The target is a DeoR-family transcriptional regulator from Rhodobacterales, possibly a single domain of it.

Target sequence: MSKYEKEILDTVALHGTVSVMALADQLKVTDQTIRRIVKPMVERGEIRKVHGAIVAVNESNDPPLTKRLVANRQEKAIIARTVAEVVPNGATLAIDTGSTSSFVAQALSQHRDLTVVTNSAHIAAVLALSEGNQVYMAGTQLRSHDGAAFDQSAFEVVSRFTVDMTILSASLVHPELGFLANDQHEVDMAIAMSRIADRRIMAVDHSKWMARKANAPLRMPVMRPDDILVTDRAPDAAYDDLLADLDLRLPRH

Starting minibinder: MSVLERMTKEELKTVGQILVAMLLVQGKVDKKEVQEIFKKILDADKEEAYKLVEEFVRMLYKNQ

A model of the two together, with the target as the first chain:
């Protein structure tokens, strides 16, 4: 085992998931060199490679969505209502999978005439039964732990839409690195959805402002000026530069 | 044709389980009800799974 292979295994085991770009930076090599080194490691089953990231075998599995729905559920419900207040009737939306997105989908049940593309089967189900909505399911191969698709057809379907807004979430928020996530599939889908949207709604609860304990997870798409940030509680001043150009929305009293 | 009508039986069962978890988190069902509902989902044919999913979505729409 080369010294590069050992360092890759150790880094991936420590973090669960690490980007090819982060490994290239750490090892002082090109992305192409990382891809070449990891190819036989993937073939041996020591790691997995998905959309620019290297994933630990069996240590990178997220808990089922059903368990993630319990965490911070009150904060997610408050955020979801705030997102629903920003979304007009008749809007076109892209909504990815996630526990926060699940609460948002329920909060949007009072809206009418939405057009929605989503890779999440349960979000599609929730929104499809509201009158006037047009809901499009992106993808055909659902992951068992969250019922979401990340096969090539999911990305192809998403790429054919243009939408008013996409609704995103994040695992952590770092003052300098921005919005971060641990799942390479979800980051790739967030990038695809961000590309087709006029505006992004980033929905994070206050527990995500604890980034000083963060591993080096994957970066979510860069937020643009006047994109919307919805949170239940504003972060401290360390985040002022990150949030300076964003449209911050907090729950109404 | 609705997106639900195009789902397979296994997709509807996965959706149903997630929707029940959402109902539980919101206090609209308790743990005993969840266990009984999961057994019902596991044994469901496609038509029953579809009806369960519709029922769970409508339960999520009700105000608390």
């Amino acid at each position: 085992m080369s010294k590069y292979e050992k360092e890759i295994l150790d880094t991936v085991a420590l973090h669960g998931t690490v980007s090819v770009m982060a490994l290239a930076d750490q090892l002082k090599v090109t992305d192409q060199t990382i891809r070449r080194i990891v190819k036989p490691m993937v073939e041996r089953g020591e790691i997995r490679k998905v959309h620019g990231a290297i994933v630990a075998v069996n240590e990178s599995n997220d808990p089922p969505l059903t368990k993630r729905l319990v965490a911070n559920r009150q904060e997610k419900a408050i955020i979801a209502r705030t997102v629903a207040e920003v979304v007009p009737n008749g809007a076109t939306l892209a909504i990815d999978t996630g526990s926060t997105s699940s609460f948002v989908a329920q909060a949007l049940s009072q809206h009418r005439d939405l057009t929605v593309v989503t890779n999440s089967a349960h979000i599609a189900a929730v929104l499809a039964l509201s009158e006037g909505n047009q809901v499009y399911m992106a993808g055909t191969q659902l992951r068992s732990h969250d019922g979401a698709a990340f096969d090539q057809s999911a990305f192809e379907v998403v790429s054919r839409f243009t939408v008013d807004m996409t609704i995103l979430s994040a695992s952590l928020v770092h003052p300098e690195l921005g919005f971060l996530a641990n799942d390479q599939h979800e980051v790739d889908m967030a990038i695809a959805m961000s590309r087709i949207a006029d505006r992004r709604i980033m929905a994070v609860d206050h527990s995500k402002w604890m980034a000083r304990k963060a591993n080096a997870p994957l970066r979510m798409p860069v937020m643009r000026p006047d994109d919307i940030l919805v949170t239940d509680r504003a972060p401290d001043a360390a985040y002022d530069d990150l949030l300076a150009d964003l449209d911050l929305r907090l729950p109404r009293h | 044709m609705s997106v639900l009508e195009r789902m397979t039986k296994e997709e509807l069962k996965t959706v149903g389980q997630i929707l029940v978890a959402m109902l539980l988190v919101q206090g609209k069902v308790d743990k005993k009800e969840v266990q009984e509902i999961f057994k019902k989902i596991l044994d469901a044919d496609k038509e029953e799974a579809y009806k369960l999913v519709e029922e769970f979505v409508r339960m999520l729409y009700k105000n608390q």

All structures and binding effects here are computed rather than measured, and could be mistaken.

Introducing Q64N into the binder leaves its predicted affinity about the same. Neither amide makes steady target contact from the end of the chain. Elsewhere, binder Leu42 meets target Gln26 and binder Asp43 forms a salt bridge with target Lys28, to no evident benefit. The starting design remains the baseline.

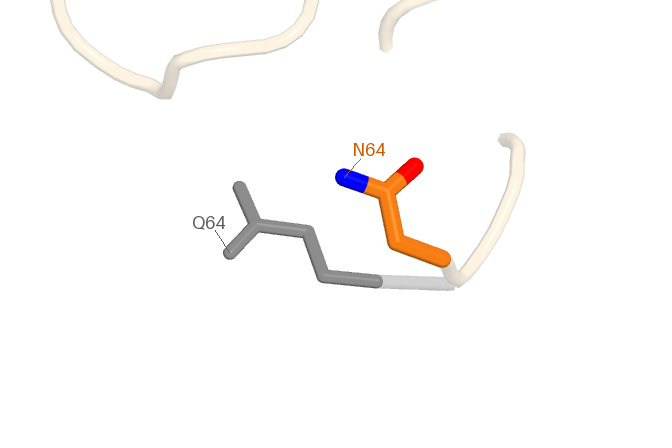
Q64N with no target residue nearby, the old binder overlaid on the new pose; close-ups show old side chains gray, new ones orange and target residues blue. These views use one predicted model apiece and draw its polar contacts as dashes; the text goes by what most predictions agree on, which may be fewer bonds.

Introduced into the baseline, A21P + L60A produces a large loss in predicted binding. Ala21, in the binder's first helix, rests against target Thr66, while Leu60, in the third, packs against target Gln106 and hydrogen-bonds to it through the backbone. The variant has no reliable pose. Proline may distort the helix and alanine removes nonpolar surface, so either could be responsible.

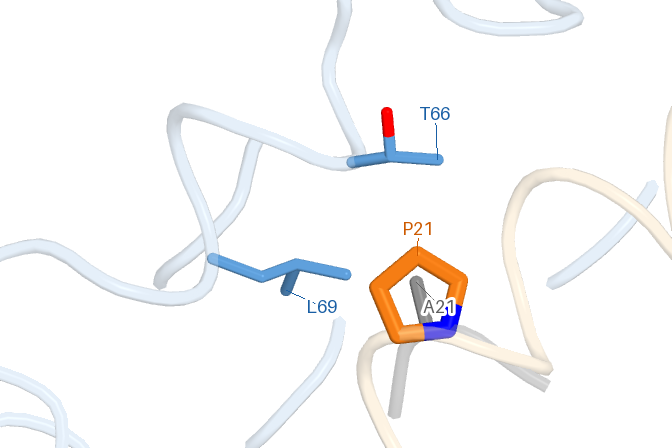
A21P near target Thr66 and Leu69, overlaid on the earlier pose.

With I18L + L60M, the modelled complex seems much more loosely bound. Leu18 keeps the isoleucine's target partners, Leu65, His122 and Asp146. Met60 gives up both the packing and the hydrogen bond at target Gln106 and lies against Val126 instead. Losing Gln106 is a plausible cause, though the altered branching at position 18 may also matter.

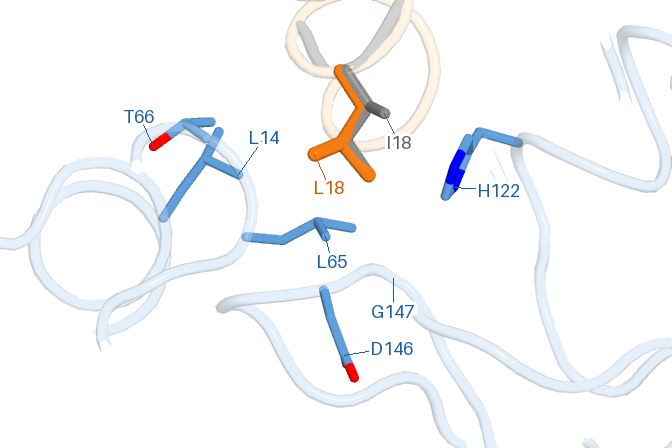
I18L among target Leu65, His122 and Asp146, the old binder overlaid on the new pose.

Introducing E54D sharply lowers the binder's predicted affinity. Glu54, in the third helix, lies against target Leu129, and the aspartate variant cannot be placed with confidence. Aspartate has less reach and suits helices less well, which may contribute, but this modest contact hardly explains so large a drop.

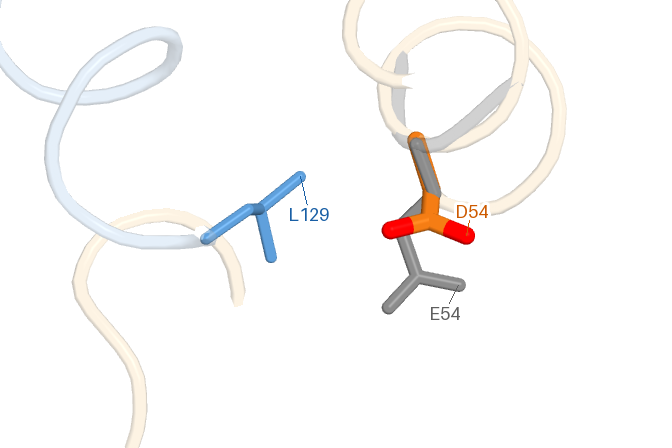
E54D beside target Leu129, overlaid on the earlier pose.

In the baseline, Y61T + Q64N produces a gain in predicted binding. Tyr61, late in the third helix, packs against target Ser109 and Val126 and hydrogen-bonds to Ser130 and the Val126 backbone. Thr61 keeps only Ser109 and adds a bond from its own backbone to target Gln110, while binder Arg58 takes over from Glu54 against target Leu129. Asn64 remains free and was neutral alone, so threonine probably supplies the gain, perhaps by letting the helix settle differently. This variant becomes the baseline.

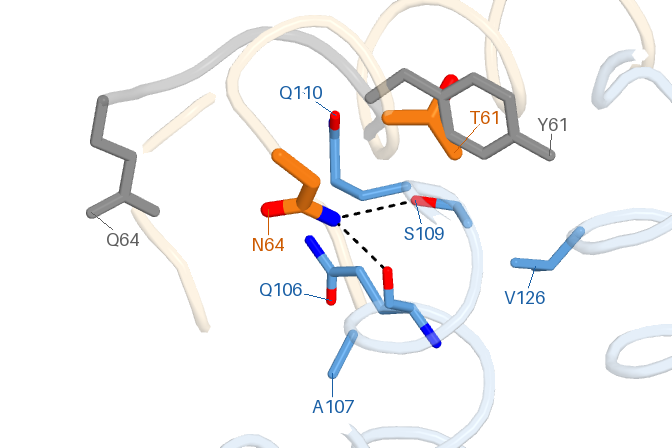
Y61T + Q64N with target Ser109, Gln110 and Val126, the old binder overlaid on the new pose.

With M22W + Q26D, the complex seems more tightly bound in the prediction. Met22, in the first helix, touches target Leu69 and Ser102. Trp22 keeps these and extends to Phe103, Gln106, His122 and Val126, while binder Asp26 preserves the glutamine's hydrogen bond to target Gln106. The broad indole ring likely fills space that methionine leaves open, although neither replacement is tested alone. Both enter the baseline.

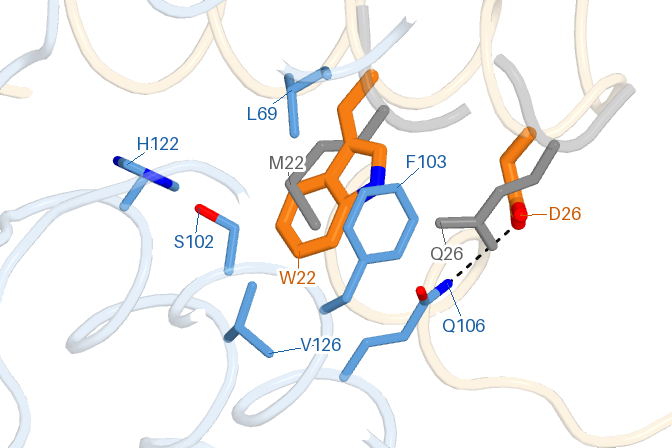
M22W + Q26D with target Leu69, Ser102, Phe103, Gln106, His122 and Val126.

Introducing M7F greatly reduces predicted affinity. Met7, in the loop before the binder's first helix, sits against Ala121 on a target helix. No dependable pose emerges with phenylalanine, suggesting that a rigid ring fits poorly where a flexible chain can adapt.

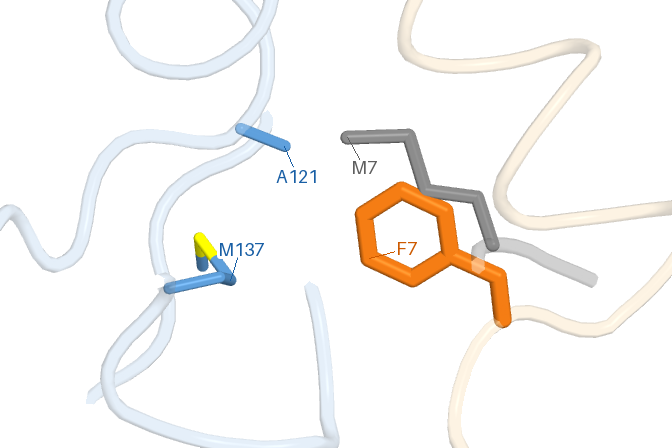
M7F near target Ala121 and Met137, overlaid on the earlier pose.

Placed in the baseline, T14I produces no net change in predicted binding. Thr14, in the first helix, only grazes target loop residues Ser144 and Gly147. Isoleucine also brushes Leu142 and Arg143, apparently too lightly to profit from its extra nonpolar surface. Binder Asn63 gains a hydrogen bond to target Gln110, but the baseline keeps Thr14.

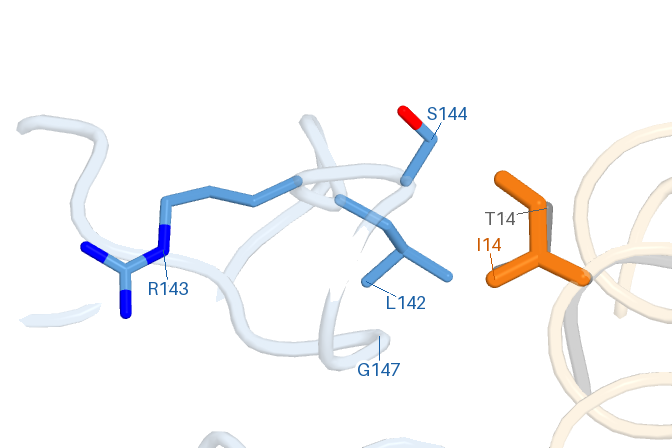
T14I beside target Leu142, Arg143, Ser144 and Gly147.

With Q17E + L19W, the computed complex seems far more loosely bound. In the binder's first helix, Gln17 contacts target Leu14, and Leu19 just reaches target His122 and Val126. The variant yields no trustworthy pose. A charge beside a leucine could be costly, as could a bulky ring wedged against the target helix.

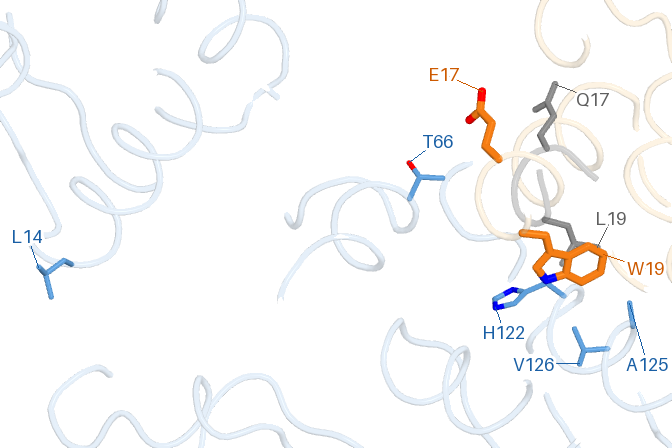
Q17E + L19W near target Leu14, His122 and Val126, overlaid for comparison of the old and new side chains.

Introducing D26L + L60K lowers predicted affinity steeply, leaving no convincing pose. Both original binder residues hydrogen-bond to target Gln106. Leucine cannot make the side-chain bond of Asp26. Lysine could in principle keep the backbone bond of Leu60, but its charge may disturb the local packing.

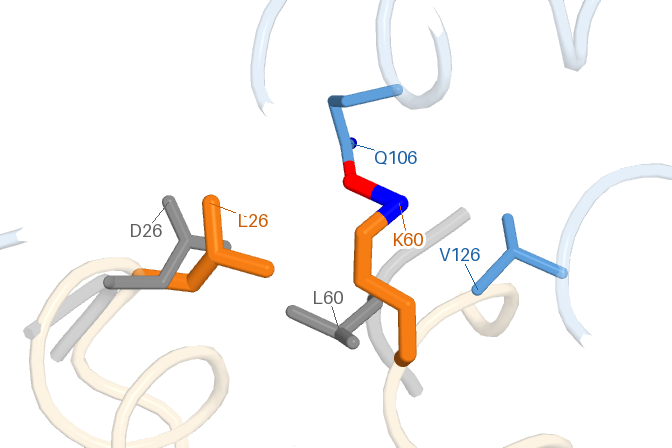
D26L + L60K near target Gln106 and Val126.

Added to the baseline, F38H + L60K produces a large loss in predicted binding, again without a reliable pose. Phe38, in the binder's second helix, packs against target His15, and histidine offers a smaller, more polar ring. The recurrence of L60K casts suspicion on lysine, although it is never tested alone.

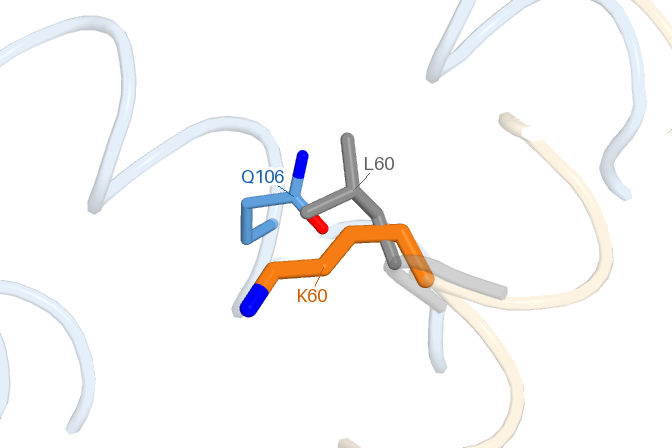
L60K beside target Gln106.

With L19F + R58K, the modelled complex seems more loosely bound. Phe19 turns a glancing contact into packing against target His122, Ala125 and Val126, but Lys58 loses the arginine's contact with target Leu129. Binder Trp22, Lys39 and Leu42 also part from target Phe103, Asp25 and Glu7, respectively. The ring may shift the binder, consistent with the loss in the Trp19 variant, or the lysine may be at fault.

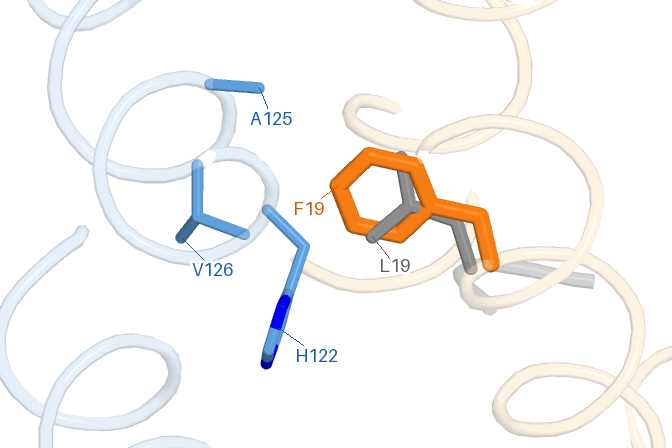
L19F against target His122, Ala125 and Val126.

Introducing E11Q raises the binder's predicted affinity. Early in the first helix, Gln11 retains the glutamate's packing against target Leu142 and adds a hydrogen bond to the backbone of Thr140. An amide can donate to a backbone carbonyl, which a charged carboxylate cannot, and this likely explains the gain. It comes even though binder Gln17, Trp22 and Asp26 lose contact with target Leu14, Phe103 and Gln106, respectively. Gln11 joins the baseline.

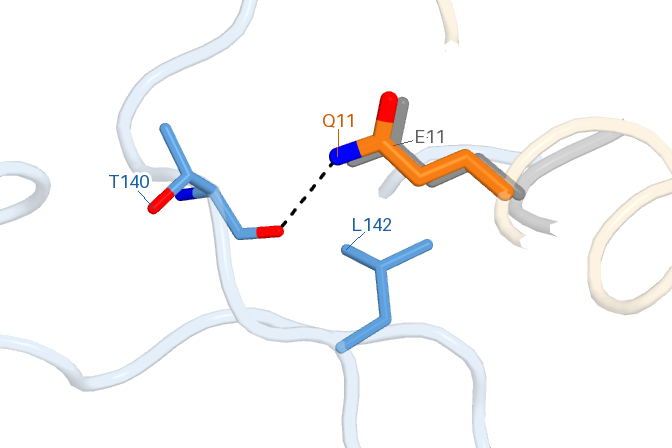
E11Q with target Thr140 and Leu142.

Introduced into the baseline, T8S + T61H leaves predicted binding essentially unchanged. Binder loop position 8 has no steady target contact with either residue. His61 keeps target Ser109 and trades the Gln110 bond for packing and a hydrogen bond at Val126, much as tyrosine did. The exchange appears even, and the baseline stands.

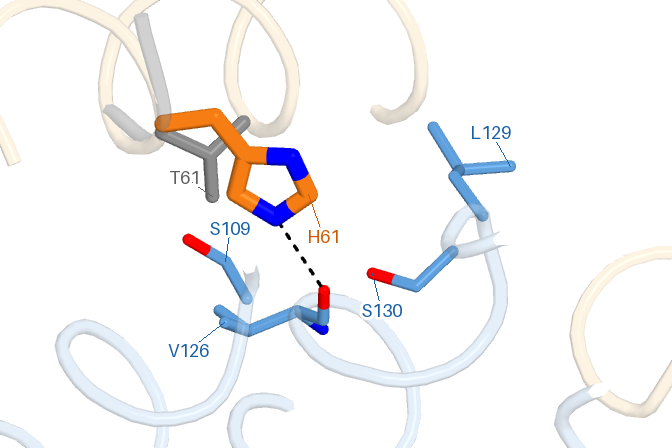
T61H with target Ser109, Val126, Leu129 and Ser130.

With V3L, the complex seems much more loosely bound in the prediction. Val3, in the binder's opening loop, nestles among target Ala124, Val135 and Met137. Leucine reaches Ala128 but loses Met137, and binder Met7 comes away from target Ala121. The longer side chain probably displaces the loop, so Val3 stays.

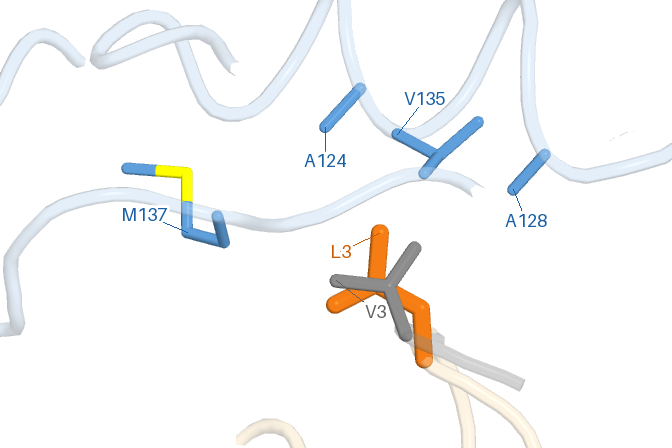
V3L among target Ala124, Ala128, Val135 and Met137.

The best design carries E11Q + M22W + Q26D + Y61T + Q64N. It has a confidently modelled interface and is predicted to bind far better than the start.

Final sequence: MSVLERMTKEQLKTVGQILVAWLLVDGKVDKKEVQEIFKKILDADKEEAYKLVEEFVRMLTKNN

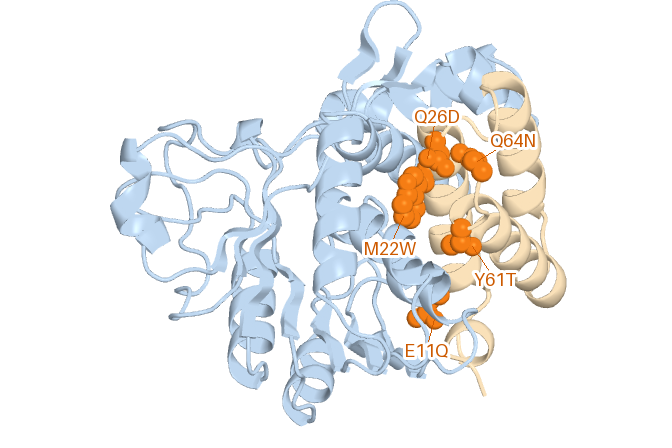
The final complex, with the target pale blue, the binder pale orange and the changed side chains as orange spheres.

The predictions favor a close-fitting nonpolar surface along the target helix from Ala121 to Val126 and the adjoining Leu129, supplied by binder Val3, Leu4, Met7, Val15, Ile18 and Val57. Position 3 prefers compact valine, and position 7 flexible methionine. A large aromatic suits position 22, where tryptophan spans target Leu69 to Val126, with binder Val25 nearby against target Leu69, Val70 and Arg73.

Around this patch, they favor a neutral amide at binder position 11 for the target's Thr140 backbone, glutamate over aspartate at 54, and threonine or perhaps histidine at 61 near target Ser109. Leu60 is best kept beside target Gln106, since every variant replacing it is predicted to bind far worse, though each carries another replacement. Binder positions 8, 14 and 64 tolerate the changes tried. Extra bulk at 3 and 7 is to be avoided and, on less direct evidence, so are aromatic rings at 19 and proline at 21.